Client: Which surface of the target does this antibody Fv cover? The target is the response regulatory domain of an uncharacterized Thiocystis violacea protein from the phbC 3' region.

Target sequence: RVLYLGSDQGLMRDLTALVEPKSVQLVQLGSASALAQELRRLAPEVVILDAAAVSVEGGLAAFLGTLYGGEAFHPRAICIARAGSGEDRMEQRLAALRAGAASYLVPPISVKRLASRVLRMC

Starting heavy and light chains: VH: QVQLVQSGAEVKKPGASVKVSCKASGYTFTNYQINWVRQAPGQGLEWMGWIDPEFDITNYAQKVQGRVTMTADTSTSTAYMDLRSLRSDDTAVYYCARSPIDSRGPTFSVWGQGTTVTVSS VL: DIVMTQTPLSLSVTPGQPASISCKSSQSLLSYLGITFLYWYLQKPGQPPQLLIYKASNRASGVPDRFSGSGSGTDFTLKISRVEAEDVGIYYCMQDGELPVTFGQGTKVEIK

Co-folded model of the target and the binder:
Amino acid sequence: RVLYLGSDQGLMRDLTALVEPKSVQLVQLGSASALAQELRRLAPEVVILDAAAVSVEGGLAAFLGTLYGGEAFHPRAICIARAGSGEDRMEQRLAALRAGAASYLVPPISVKRLASRVLRMC
Amino acid sequence: QVQLVQSGAEVKKPGASVKVSCKASGYTFTNYQINWVRQAPGQGLEWMGWIDPEFDITNYAQKVQGRVTMTADTSTSTAYMDLRSLRSDDTAVYYCARSPIDSRGPTFSVWGQGTTVTVSS
Amino acid sequence: DIVMTQTPLSLSVTPGQPASISCKSSQSLLSYLGITFLYWYLQKPGQPPQLLIYKASNRASGVPDRFSGSGSGTDFTLKISRVEAEDVGIYYCMQDGELPVTFGQGTKVEIK
């Protein structure tokens, strides 16, 4: 089971078409504020975090720190960078990986490559 | 055959709440999202949100966030939309419509018949 | 939010003549696998909307072949090759590629 936090329905539906035949269920969550509760309830193996859906100071790294704080177990996180972000991408990528992200993707996204990473992590 | 059948018309006063039901038949209820779309008199269509009945996950349009609760009862294959703190501009026909989870199927291929909600003092 | 803009907003057609409706989206509706999340609906008087075209160009089950959809990216067209009396109503384009789901303003089609 995989959670997607984001508003990109096209990505959600394309990815579902690629992973559901391999017995992986993809669930979309539109609100970052509900994510911690749904992680406990649904216990997903992978979370896909769209930076555009995360409106916290410090970006994805700060969000991961809050989300995973104090937990011995957490799902693998695949982060998708905010489109059009400038010269800070390397620093943001490293910060996200240090905060516990398993992967960090920069648009444009290959949905087939993303599906492959999801399937390997499940 | 696939059907969505909605509850009957409602007349409400400002400040009240309304709960509209949408009973599904002819398909596996948990395989599709149920969307709610409303249409004010003489106006276009406005998406309000959806519920995924399998996981009890919702997504609401910002305009109604905080006033709406969408639920589903998988034992009766029925979705519900509860709109609170009604205002006169909530007067509309409320539709339910199903959508597929993946990119292969058509969105809103089946609609309920509509439920007229009138909010007047 | 993706804005969907329809033109014209109103169309009066002589029976048997063609009609064409344009829909423009504020951003591309093309998915990563090449699927276009653009749909056309007809709402006849007193009825819920009914699906005509999905994925920009595919006719829904039971829709007559006089209806056709075309376009890609941000510019889309619904064509009715020969308008009949039963085609009267309001036509909407819609996208579901990005939340929130959004509709065009509608195009009212009438018979002269």

Consultant: The modelled site spans a helix near the N-terminus and neighbouring loops, helices and a strand. Structures and effects alike are computed by a predictive model, not measured. Numbering is sequential along each chain.

Client: Does E to K at heavy position 54, in CDR-H2, improve predicted affinity?

Consultant: The start has no reliable placement, so its contacts are unknown. Yes, predicted affinity is far better, and the mutation stays. K54 hydrogen bonds to target Q25. That bond may help, as may shedding a negative charge.

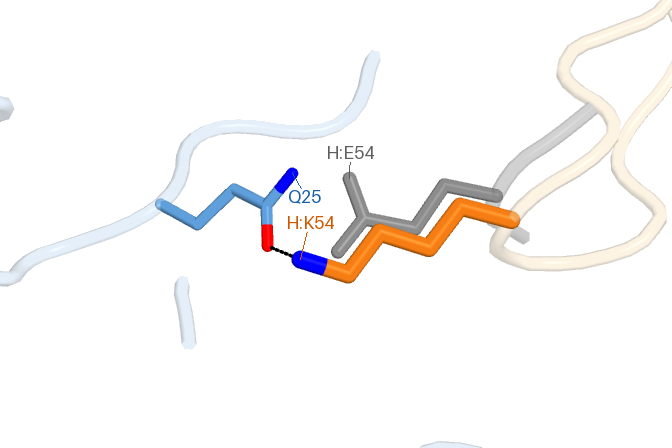
Heavy E to K at position 54 beside target Q25, with the old side chain gray, the new orange and the target blue. These views use one predicted model apiece and draw its polar contacts as dashes; the discussion ignores those that don't recur across predictions.

Client: If the best design so far acquires L to D at light position 33, which way does binding move?

Consultant: L33, in CDR-L1, lies against target D14, L18 and V111, its backbone bonding to D14. Predicted binding falls sharply, leaving no dependable pose. Aspartate probably suits neither the hydrophobic patch nor the acidic neighbour.

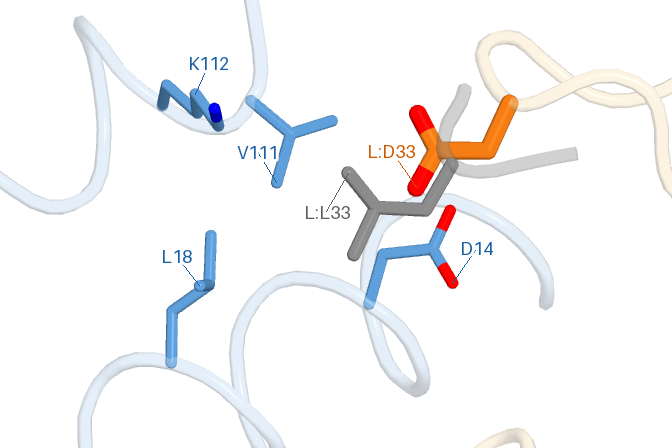
Light L to D at position 33, with target D14, L18, V111 and K112.

Client: What do you anticipate from F to Q at heavy position 55 with S to E at light position 31?

Consultant: F55 contacts target R1, Q25, V27 and L42, with a backbone bond to R41. S31 touches target G10 and hydrogen bonds to D14. I expect a large decline. The new contacts are unclear, and either lost packing or repulsion from D14 could be responsible.

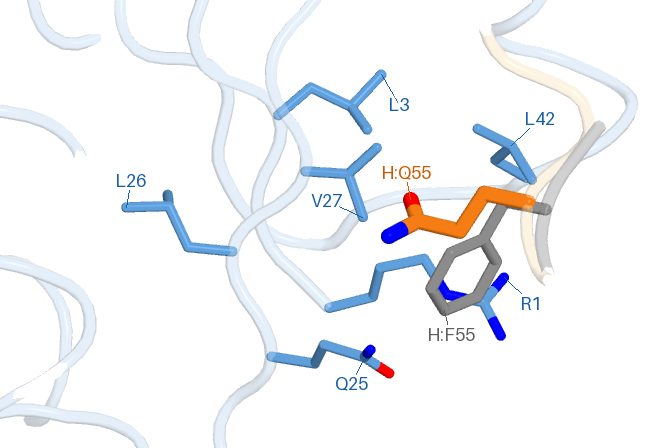
Heavy F to Q at position 55, overlaid on the earlier pose, near target R1, Q25, V27 and L42.

Client: Does S to R at heavy position 103, with L to F at light position 33, improve predicted affinity?

Consultant: S103, in CDR-H3, touches target R13, while L33 covers the L18 and V111 patch. No, predicted affinity is far poorer, with no settled placement. Arginine might repel R13, or phenylalanine might crowd the patch.

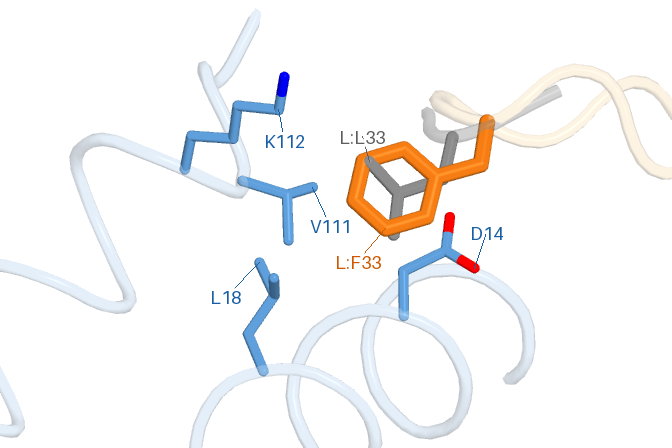
Light L to F at position 33, with target D14, L18, V111 and K112.

Client: Suppose that same heavy mutation comes with L to Y at light position 99. Where does binding go?

Consultant: S103 again starts beside target R13. L99, in CDR-L3, touches target S7 and Q9 and bonds backbone to backbone with S7. Binding is predicted to drop steeply, and the pose becomes uncertain. Heavy R103 is a shared suspect, but no step isolates it.

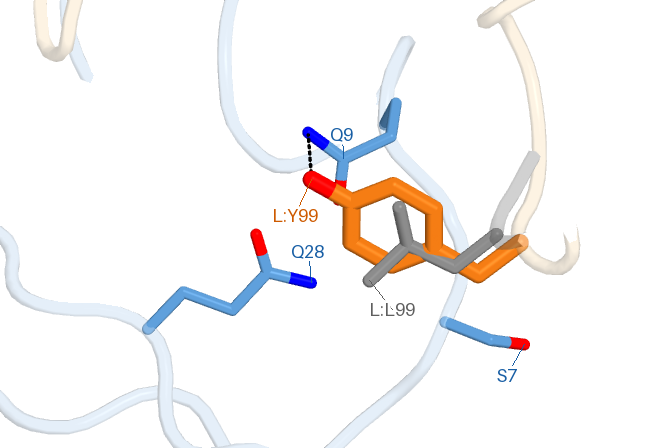
Light L to Y at position 99, with target S7, Q9 and Q28.

Client: What would you expect from Y to V at light position 32?

Consultant: Y32 hydrogen bonds to target D8, rests against L11, I109 and V111, and bonds to D14 through its backbone. I expect a large decline, with no trustworthy pose. Short, branched valine may be unable to replace either its reach or its polar contact.

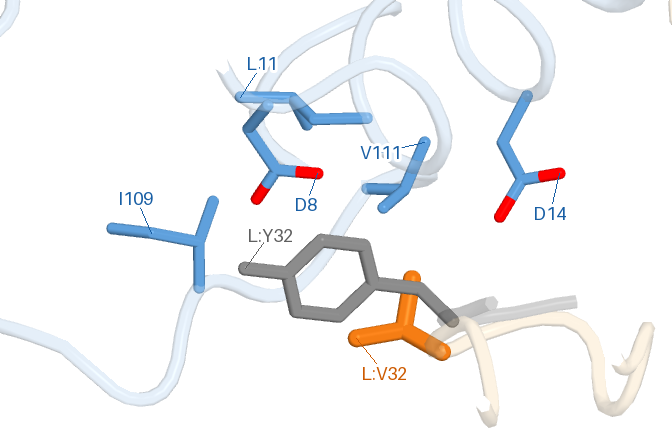
Light Y to V at position 32, with target D8, L11, D14, I109 and V111.

Client: Does T to N at heavy position 58 give better predicted affinity?

Consultant: T58 only grazes target G30. No, predicted affinity is about equal. N58 makes no lasting contact, suggesting a peripheral position, and heavy T107 loses a bond to target R13 at little apparent cost.

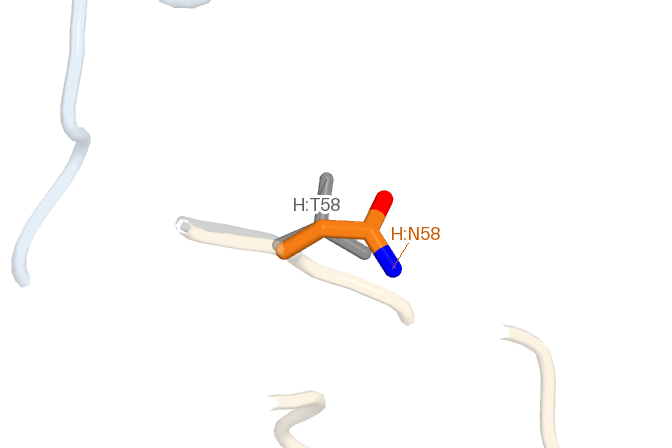
Heavy T to N at position 58, with no target residue close enough to draw.

Client: With K to S at heavy position 54 and L to N at light position 99, which way does binding move?

Consultant: K54 bonds to target Q25, and L99 sits against S7 and Q9. Far downward, the prediction says, with no clear placement. Losing the helpful lysine is a plausible cause, though light N99 may contribute.

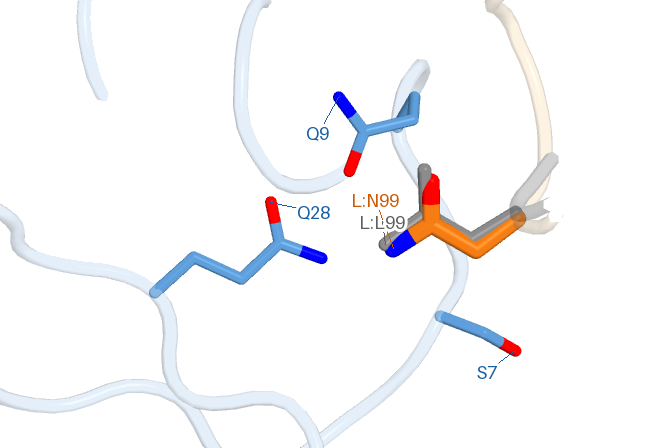
Light L to N at position 99, overlaid on the earlier pose, near target S7, Q9 and Q28.

Client: What do you anticipate from F to M at heavy position 55?

Consultant: The ring lies against target R1, Q25, V27 and L42. Essentially no change is predicted. Methionine keeps R1, Q25 and the backbone bond to R41, so an aromatic ring seems dispensable.

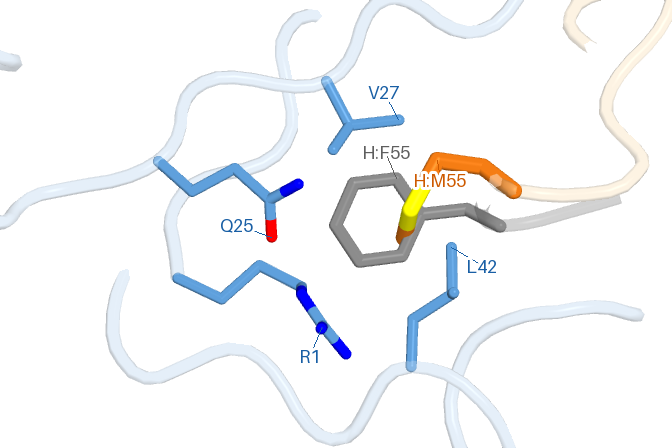
Heavy F to M at position 55, with target R1, Q25, V27 and L42.

Client: Does L to Q at light position 99 beat the best design so far?

Consultant: Leucine touches target S7 and Q9. No, computed affinity is about equal. Glutamine keeps the backbone bond to S7 and hydrogen bonds to Q9, perhaps offsetting lost packing. Only heavy K54 carries forward so far.

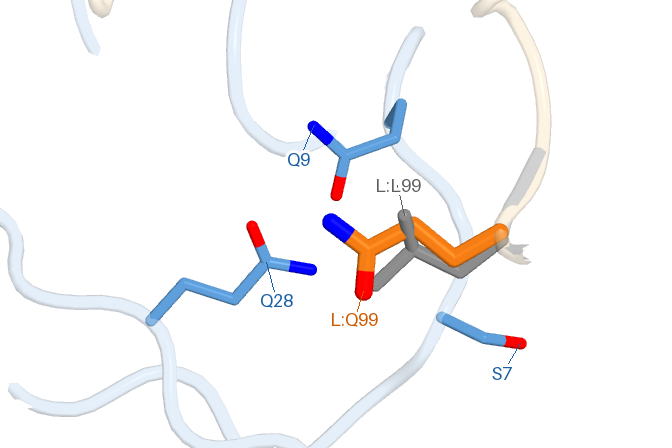
Light L to Q at position 99, with target S7, Q9 and Q28.

Client: If we add I to T at heavy position 57 and I to N at light position 35, where does binding go?

Consultant: I57 contacts target L29, E38 and L42, while I35 brushes D14. Predicted binding moves upward, and both mutations stay. T57 retains only L29, N35 still brushes D14, and light D96 gains a backbone bond to target R13. Polar residues may suit these acidic surroundings, but neither mutation can take sole credit.

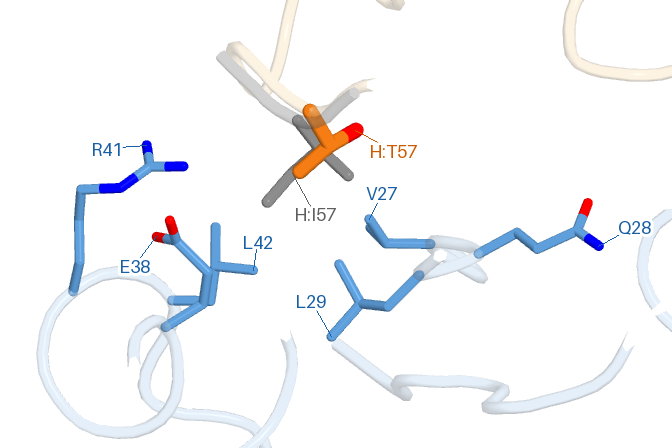
Heavy I to T at position 57, with target residues including L29, E38 and L42.

Client: What outcome would you expect from G to R at light position 97?

Consultant: G97 bonds backbone to backbone with target Q9 and G10. An improvement is predicted, and it carries forward. Arginine preserves those bonds, leans on G10 and forms a salt bridge with target D8, the likely source of the gain. Light E98 also ceases to sit close to acidic D8.

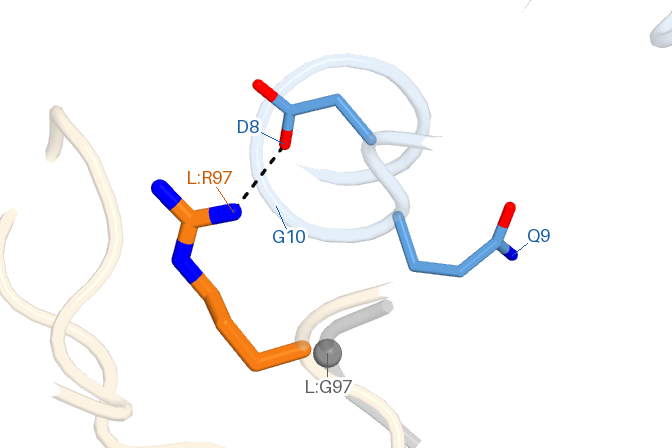
Light G to R at position 97, with target D8, Q9 and G10.

Client: Does Y to N at light position 32, with E to Q at light position 98, improve predicted affinity?

Consultant: Y32 now contacts target D8, G10, L11, D14 and V111, while E98 skims S7 and Q9. No, predicted affinity is about equal, and neither is kept. N32 hydrogen bonds to the backbone of target I109 and V111, and Q98 stays marginal. Those bonds may compensate where valine cannot, although the surrounding design also differs.

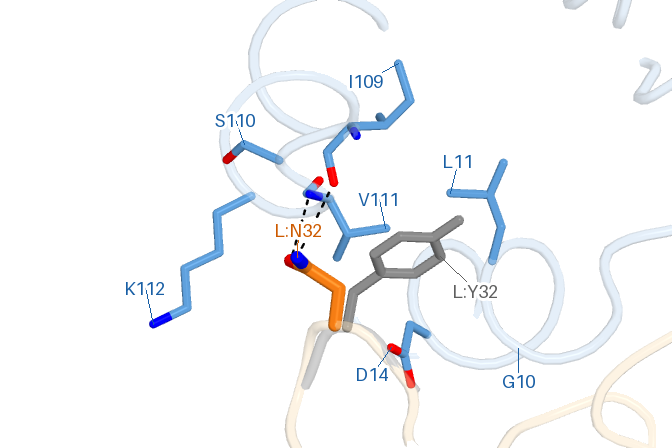
Light Y to N at position 32, with target residues including D14, I109 and V111.

Client: Which direction does binding take with P to I at heavy position 100?

Consultant: P100 has only glancing contact with target R13. Probably nowhere, as the prediction stays flat. I100 adds a backbone bond to R13 without evident benefit, so proline remains.

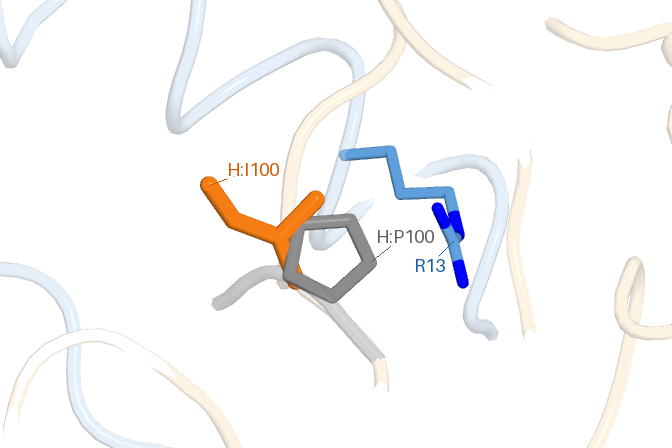
Heavy P to I at position 100, with target R13.

Client: What do you anticipate from D to R at light position 96?

Consultant: D96 forms a salt bridge with target R13. I expect a large decline. Arginine puts positive charge beside R13, and swapping attraction for repulsion apparently outweighs new heavy chain hydrogen bonds to that residue.

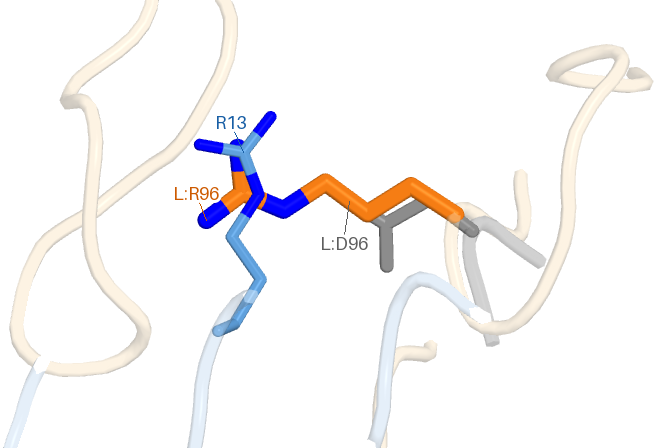
Light D to R at position 96, with target R13.

Client: Does R to E at light position 97 give better predicted affinity?

Consultant: R97 pairs with target D8 and bonds to the Q9 and G10 backbone. No, predicted affinity is poorer. The backbone bonds survive, but glutamate probably repels D8, which also loses its hydrogen bond with light Y32.

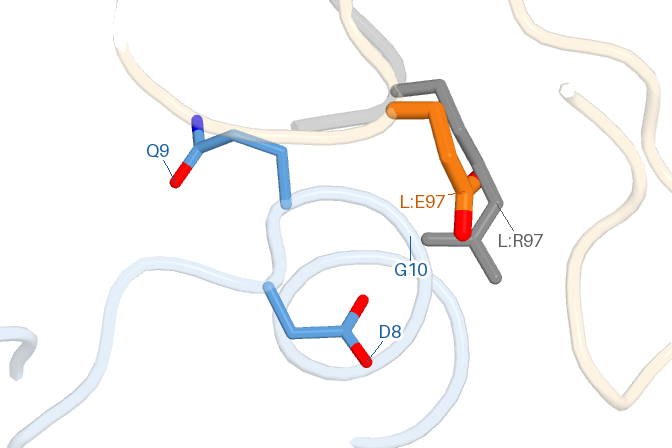
Light R to E at position 97, with target D8, Q9 and G10.

Client: If the best design so far acquires N to P at heavy position 59, how does binding move?

Consultant: N59 rests against target G30. Downward, according to the prediction. Proline still touches G30, but heavy D56 loses its backbone bond to target R41, and heavy T57 leaves L29. Proline's rigidity may distort CDR-H2.

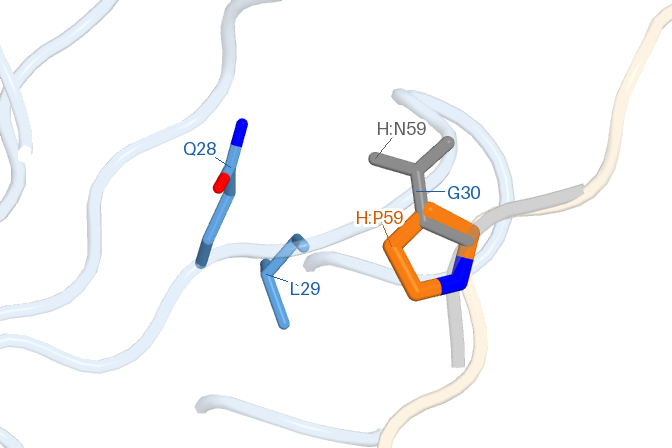
Heavy N to P at position 59, with target Q28, L29 and G30.

Client: Which design ranks highest overall?

Consultant: The one carrying heavy K54 and T57 with light N35 and R97. It has a confidently modelled interface and far better predicted binding than the start.

Its sequence: VH: QVQLVQSGAEVKKPGASVKVSCKASGYTFTNYQINWVRQAPGQGLEWMGWIDPKFDTTNYAQKVQGRVTMTADTSTSTAYMDLRSLRSDDTAVYYCARSPIDSRGPTFSVWGQGTTVTVSS VL: DIVMTQTPLSLSVTPGQPASISCKSSQSLLSYLGNTFLYWYLQKPGQPPQLLIYKASNRASGVPDRFSGSGSGTDFTLKISRVEAEDVGIYYCMQDRELPVTFGQGTKVEIK

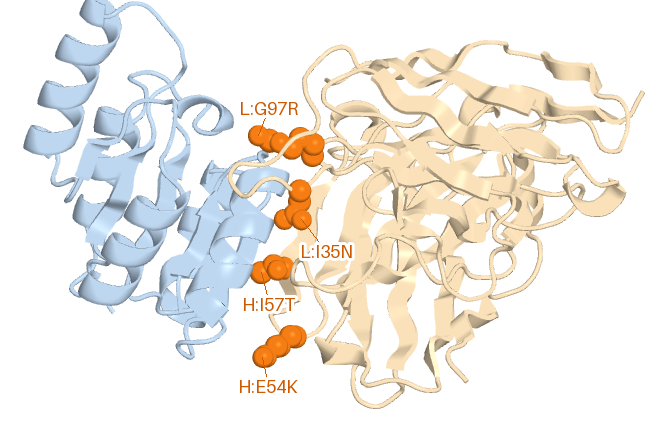
The final complex, with the target pale blue, the binder pale orange and side chains that differ from the start as orange spheres.

Client: So what does this target want from a binder?

Consultant: The predictions favor complementary charges in CDR-L3: acidic light D96 facing target R13, and basic light R97 facing D8. In CDR-L1, they favor leucine at 33 against target L18 and V111, and a hydrogen bonding side chain at 32, tyrosine or possibly asparagine. Light 99 accepts leucine or glutamine, both keeping the backbone bond to target S7.

On the heavy chain, they favor phenylalanine or methionine at 55, and lysine over glutamate at 54, although K54 is not among the final model's main contacts. Polar heavy T57 and light N35 are supported only as a pair.

They argue against a positive charge at light 96, acids at light 33 or 97, valine at light 32 and proline at heavy 59. Arginine at heavy 103 also deserves caution, though its own effect is unresolved.